The starting design, a nanobody, sat with its CDR3 loop against the strands of its target, Ribonuclease HII from Marinobacter (possibly just one domain of it).

Target sequence: MVDRSASLSWNAPTDRENGDDLSPYDLERYVIRYGTDRNNLDKQVQVDNVGGLETMSYDVENLSAGTWYFTIQVEDVDGLMSAPSAPVSKTI

Starting nanobody: QLQLVESGGGLVQAGGSMRLSCAASGTFDELKMGWHRQAPGKQRELVAKILEGVIYYDDSVKGRFTISRDNTKNTVYLQMNSLKVEDTAVYYCAAMTQGPLQIHYWGQGTQVTVSS

In silico complex, binder last:
């Protein structure tokens, strides 16, 4: 395999989990968790929110051979974390 | 493992036509698929995408290019008509998983060269 990365993207949420409206400027950062054990995603990266963007992206590089699982959570400016997304996977 | 295989590129004279194909091999039930291109010295740019019947074209190709999809084969096509020298680029097939977190897959690219 020549591609040892995962190109990830997501949209900024527009609603809180309770249905209230959410401004992109209420968001502090995104936390991407990943690993090869889908029950233990032991690696993470934080991506600071850039206000005004509807779509964000991040390339996770230097992945060893295997199946990697990824989730994302968002943290608002008050420190409140969303539930993790359903995992997605890529085999390297 | 998802792989994207492009075909159909090559050399064509300005005003001519060319059809690109891209097949996704993998286990995804539904994929958002599209085409990007990268001309020499430029950044890769979105050309066209198709998502559940909704189609987008970059303004530079509207009326000349047509994207279509065979949902039974996870294959997307780009029909390019009235080609111009400025369409010269490496064309990349792209696929994207659905959901709140998306993974993008890229093909190896196919060269399209439009000569005057």
């Amino acid at each position: 395999m020549v591609d040892r990365s995962a190109s990830l993207s997501w949209n900024a949420p527009t609603d809180r989990e309770n249905g209230d409206d959410l401004s992109p400027y209420d968001l502090e950062r995104y936390v991407i968790r990943y690993g090869t054990d889908r029950n233990n995603l032991d690696k993470q990266v934080q991506v600071d929110n850039v206000g005004g963007l509807e779509t964000m992206s991040y390339d996770v590089e230097n992945l060893s051979a295997g199946t990697w699982y990824f989730t994302i959570q968002v943290e608002d400016v008050d420190g409140l974390m969303s539930a993790p997304s359903a995992p997605v996977s890529k085999t390297i | 493992q998802l792989q994207l295989v492009e075909s159909g590129g090559g050399l064509v004279q300005a005003g001519g036509s060319m059809r690109l194909s891209c097949a996704a091999s993998g286990t995804f039930d539904e994929l958002k698929m599209g085409w990007h291109r990268q001309a020499p010295g430029k950044q890769r740019e979105l050309v066209a995408k198709i998502l559940e019947g909704v189609i987008y074209y970059d303004d530079s190709v509207k009326g000349r290019f047509t994207i279509s999809r065979d949902n039974t084969k996870n294959t997307v096509y780009l029909q390019m008509n009235s080609l111009k020298v400025e369409d010269t680029a490496v064309y990349y097939c792209a696929a994207m998983t659905q959901g709140p977190l998306q993974i993008h897959y890229w093909g190896q690219g196919t060269q399209v060269t439009v000569s005057s």

Numbering runs sequentially along each chain and follows no antibody scheme. The binder's Q102 and H104 made backbone-to-backbone hydrogen bonds with target S9 and S7, respectively, much as neighbouring strands pair in a sheet. Binder L101 lay against a largely hydrophobic patch of target L8, W10, F70, T71, I72 and V88, while binder I103 met L8, V88, S89 and K90. At either end of this stretch, P100 rested on target S85 and Y105 on target K90.

Nothing was measured in a lab: the structures were computed, and each effect was judged by how a prediction model rated the interface. Each design was made from, and compared with, the best so far, called the working design.

The first design, L101N+Q102H, was a far poorer predicted binder. The model could no longer place the nanobody reliably, so there were no new contacts to read. Asparagine put a polar amide where leucine had met the hydrophobic patch, and histidine replaced a glutamine that lay against target S9. Burying a polar group without a partner is costly, but either change could have been responsible.

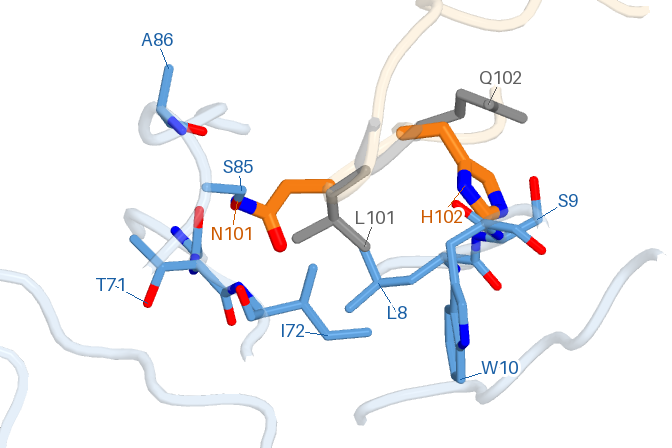
L101N+Q102H overlaid on the earlier pose near target L8, S9, W10 and F70, with old side chains gray, new ones orange and target residues blue. These views use one predicted model apiece and draw its polar contacts as dashes; the text goes by what most predictions agree on, which may be fewer bonds.

With L101M+Y105R, predicted affinity was much lower, and no dependable binding arrangement emerged. Methionine is hydrophobic but longer and more flexible than leucine, and may have fitted the patch less well. Arginine replaced the ring lying on target K90 with a positive charge that the lysine could repel.

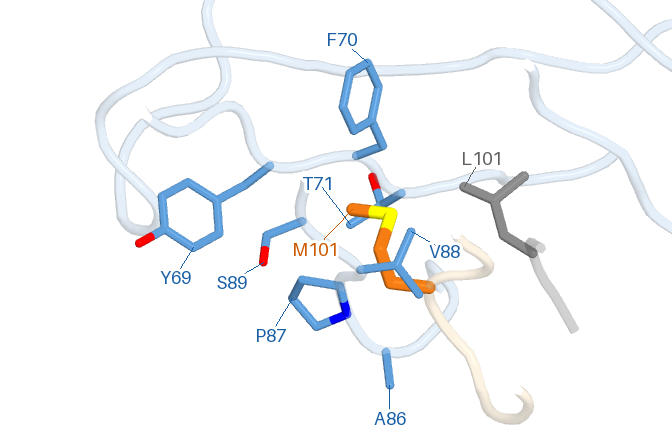
L101M superimposed on the earlier pose, near target F70, T71 and V88.

M96I+L101F was predicted to impair binding severely, leaving the nanobody's position uncertain. Binder M96 had only grazed target S9, whereas L101 was central to the interface. I suspect the phenyl ring was too bulky for the leucine's site, although the two changes were not separated.

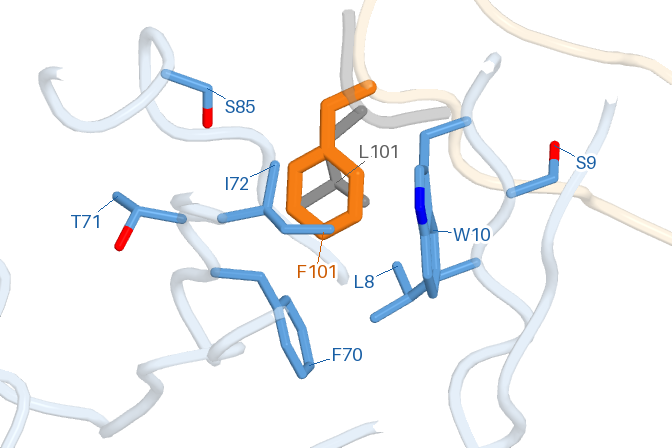
L101F among target L8, W10, F70 and I72.

P100Y+I103E came out far behind in the prediction, without a trustworthy model of the complex. Glutamate brought a charge to where isoleucine had touched target L8 and V88, a cost that nearby K90 may not have repaid. Tyrosine also replaced the compact proline beside target S85 with a large aromatic group.

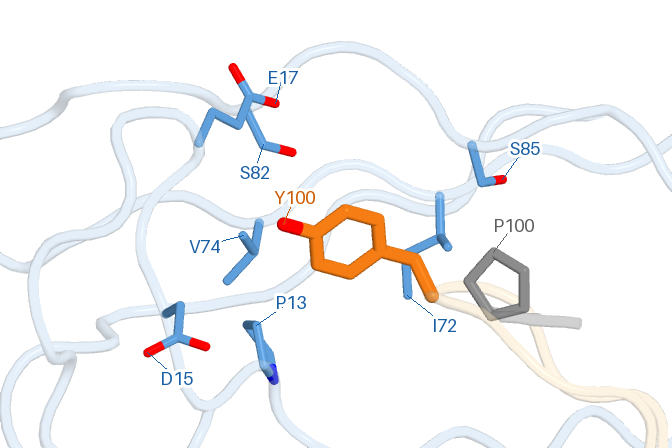
P100Y with target P13, I72, V74 and S85.

P100S+H104N was expected to hurt, and its placement on the target was unresolved. Serine gave up the backbone restraint of the proline next to target S85. Asparagine could in principle keep the histidine's backbone pairing with target S7, but offered less surface to lay against it. Either loss might have loosened the loop.

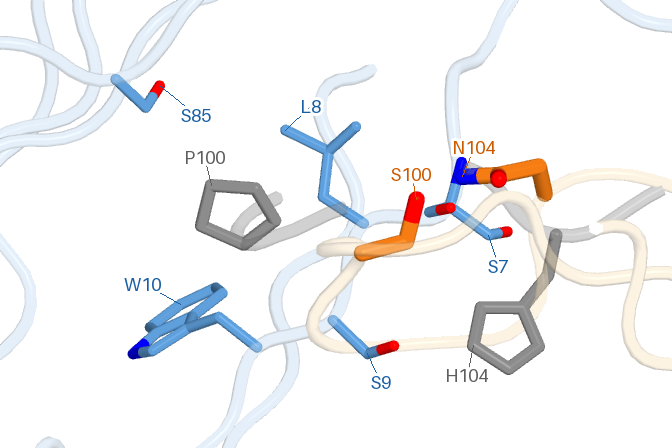
P100S+H104N mapped onto the earlier pose, beside target S7, S9 and S85.

Predicted affinity was far lower for L101G+I103Y, which the model could not dock convincingly. Glycine removed the side chain that had covered target F70 and I72, while tyrosine needed more room than isoleucine had occupied by L8 and V88. The pair plausibly left a hollow in one place and crowding in the other.

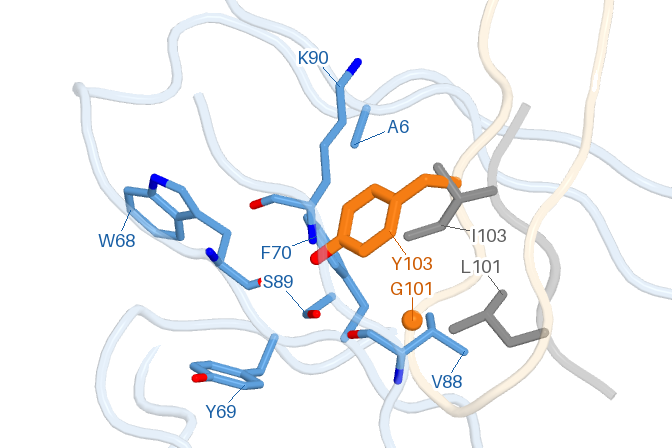
L101G+I103Y set on the earlier pose, with target F70, V88 and K90.

L101Q+I103T was also a much poorer predicted binder, with no reliable contacts to inspect. Threonine kept isoleucine's branching, but both changes brought polar groups to positions that had touched target L8 and V88. The likely problem was a loss of hydrophobic burial.

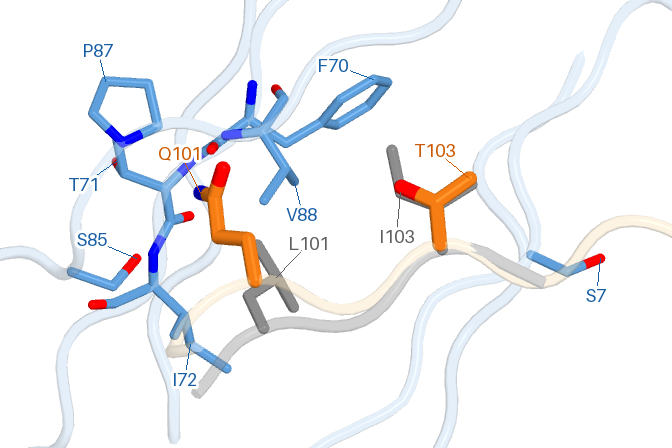
L101Q+I103T overlaid on the earlier pose, near target F70, I72 and V88.

L51H+P100G came out behind in the prediction, and its binding geometry was unclear. Binder L51, in CDR2, had made no consistent contact with the target, so any effect there was probably indirect. Glycine removed the proline ring from target S85 and may have made CDR3 too flexible.

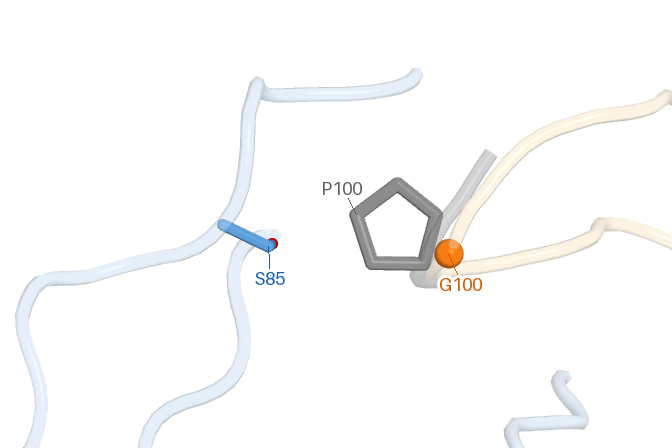
P100G beside target S85.

H104W+Y105W was predicted to improve binding and became the working design. W104 kept the histidine's backbone pairing and packing with target S7, along with its hydrogen bond to S9, and W105 lay on target K90 as the tyrosine had. Elsewhere, binder Q1 gained a contact with target T91, and L101 lost its contact with target L8. The broader indole rings may have covered the same partners more fully, and aromatic faces suit a lysine's long chain and charged tip. Neither tryptophan could be credited alone.

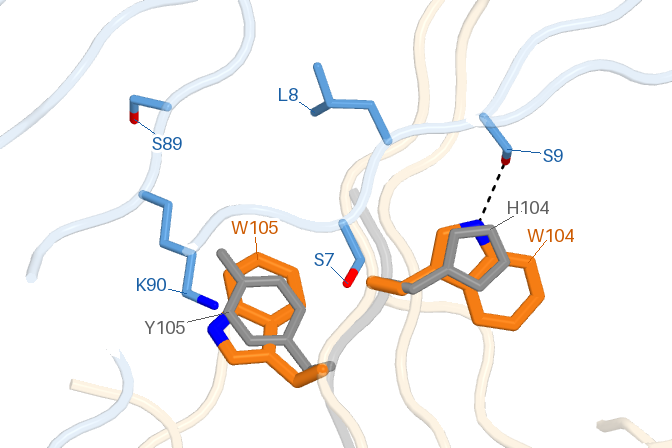
H104W+Y105W with target S7, S9 and K90.

On that background, L101F+I103R was expected to hurt badly. No credible complex was found. Binder I103 had been lying against target L8, F70, V88, S89 and K90, so arginine brought a positive charge to a mostly nonpolar site beside a lysine. Phenylalanine may again have crowded the leucine's site.

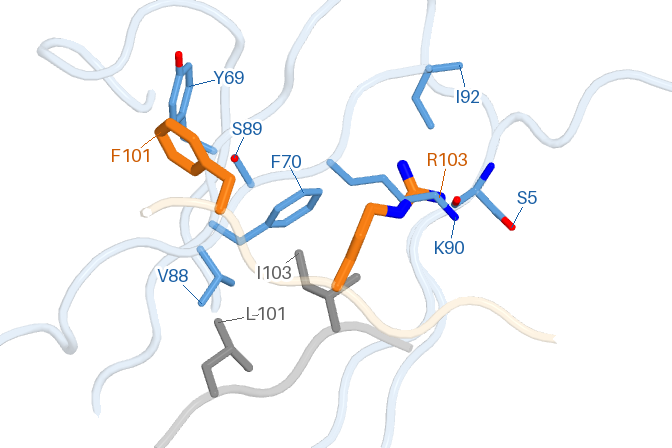
L101F+I103R superimposed on the earlier pose, near target F70, V88 and K90.

M96E+Q102I came out ahead in the prediction, and both changes joined the tryptophans in the working design. Like the methionine before it, E96 had no persistent target contact. I102 kept the backbone pairing with target S9 but lost the glutamine's additional hydrogen bond and packing there. Binder T97 now reached target V88, L101 regained target L8 while leaving W10, and Q1 left target T91. Isoleucine favors an extended backbone and may have steadied the pairing, but the contacts did not clearly explain the gain or assign it to either change.

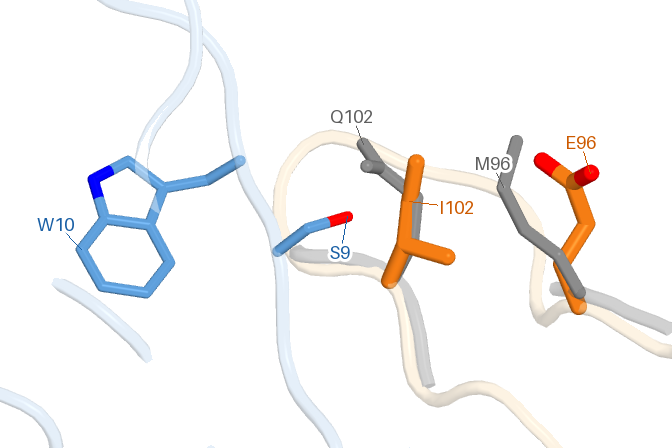
M96E+Q102I with target S9 and W10.

For I102L+W105P, predicted affinity was much lower than for this new working design, and the nanobody had no well-defined position. Proline removed the aromatic surface on target K90 and could have distorted the backbone next to W104. Leucine, with a weaker preference for strands than isoleucine, may also have supported the pairing with target S9 less well.

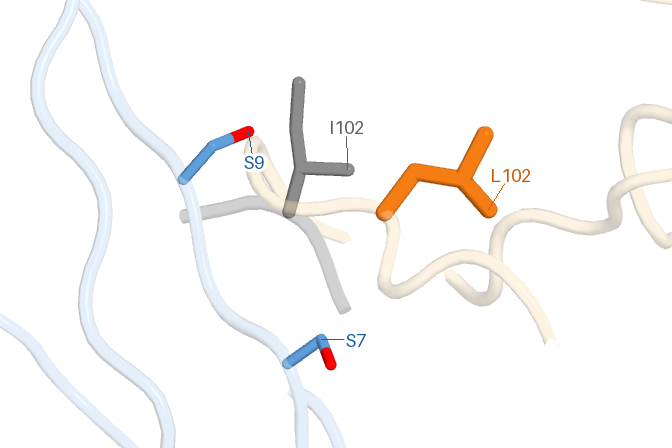
I102L mapped onto the earlier pose, beside target S7 and S9.

P100M+I103Q was predicted to impair binding greatly, and the model settled on no clear arrangement. By now P100 only brushed target S9, W10, N11 and S85, though it may still have shaped the loop. Glutamine put an amide where I103 had met target L8, F70 and V88, probably a poor exchange on that oily surface.

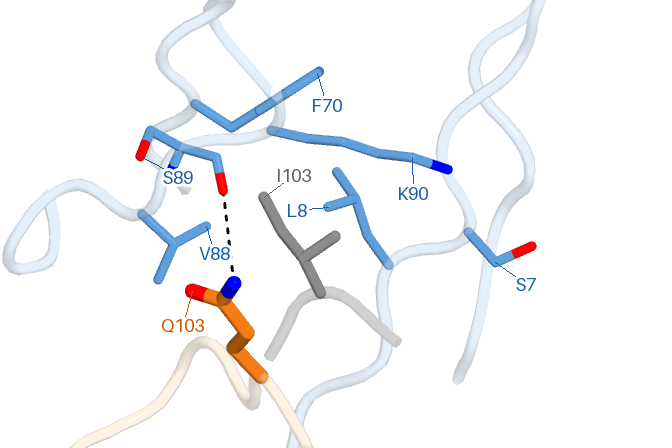
I103Q among target L8, F70, V88 and K90.

I103V+W104D came out far behind in the prediction, this time with an interface that could be read. The shorter V103 still touched target L8, V88 and K90 but no longer reached F70 or S89. D104 lost the tryptophan's pairing and packing with target S7 and its hydrogen bond to S9, making a backbone hydrogen bond to K90 instead. Binder Q1 returned to target T91. Thinner packing and release of the target strand could both have contributed.

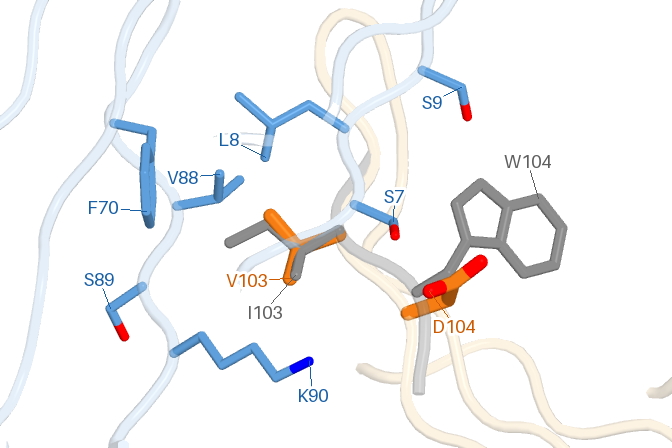
I103V+W104D with target S7, S9, F70 and K90.

I102D+I103V made a far poorer predicted binder that could not be placed with confidence. Aspartate is a poor strand former and may have undermined the backbone pairing that I102 made with target S9. Valine again shortened the side chain that had reached target F70, but its share of the loss remained unknown.

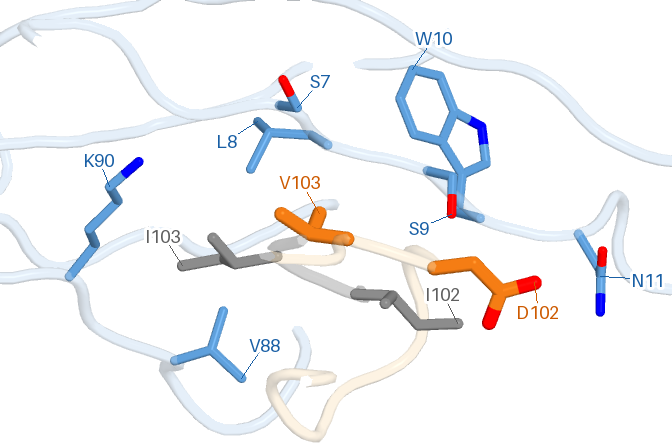
I102D+I103V set on the earlier pose, near target L8, S9 and V88.

P100A+L101Y was expected to hurt substantially, and gave no interpretable interface. Tyrosine asked the leucine's site on target L8, F70, I72 and V88 to accept both a large ring and a hydroxyl. Alanine had little direct contact to lose, but may have relaxed a backbone that proline had held in shape.

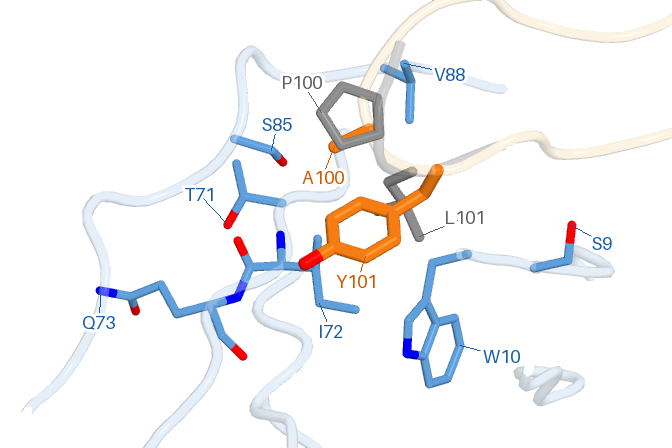
P100A+L101Y overlaid on the earlier pose, with target W10, I72, S85 and V88.

With T97L+L101I, predicted affinity was far lower. I101 touched the same target residues as the leucine had, but L97 gave up threonine's contact with target V88 and only skimmed S89. Binder P100 gained a contact with V88, while the unchanged I103 lost target L8 and F70. Either the larger residue at 97 or the different branching at 101 may have shifted the loop at the expense of I103.

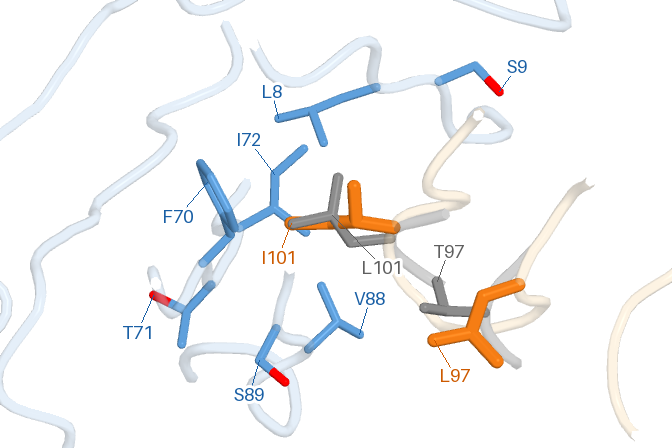
T97L+L101I among target L8, F70, V88 and S89.

The best design overall therefore carried M96E+Q102I+H104W+Y105W and was a far better predicted binder than the start.

Final nanobody: QLQLVESGGGLVQAGGSMRLSCAASGTFDELKMGWHRQAPGKQRELVAKILEGVIYYDDSVKGRFTISRDNTKNTVYLQMNSLKVEDTAVYYCAAETQGPLIIWWWGQGTQVTVSS

Its interface was modelled with confidence. CDR3 supplied nearly all of it, joined by framework Q1 resting on target I92.

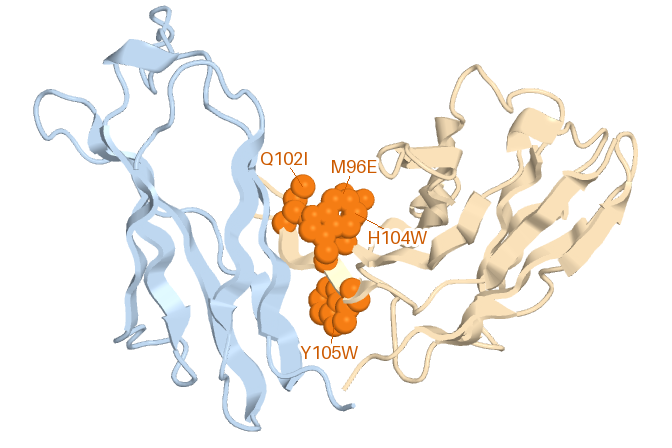
The whole final complex, with the target pale blue, the binder pale orange and the side chains of M96E+Q102I+H104W+Y105W as orange spheres.

For this target, the predictions favored an extended CDR3 that paired its backbone with target S7 and S9 and laid aliphatic side chains on the patch around L8, F70, I72 and V88. Binder L101 and I103 carried that packing, with T97 also touching V88. Positions 102 and 104 carried the backbone pairing, and did best with strand-friendly isoleucine and tryptophan, in a design that also had E96. Position 105 appeared to want a broad aromatic face against target K90.

The predictions argued against polar, charged or bulky replacements at 101 and 103, aspartate at the pairing positions, arginine or proline at 105, and giving up P100. Even designs with conservative swaps at 101 or 103 fell far behind, which suggested that shape mattered as well as hydrophobicity. Because every change came with a partner, these preferences for individual positions remain inferences.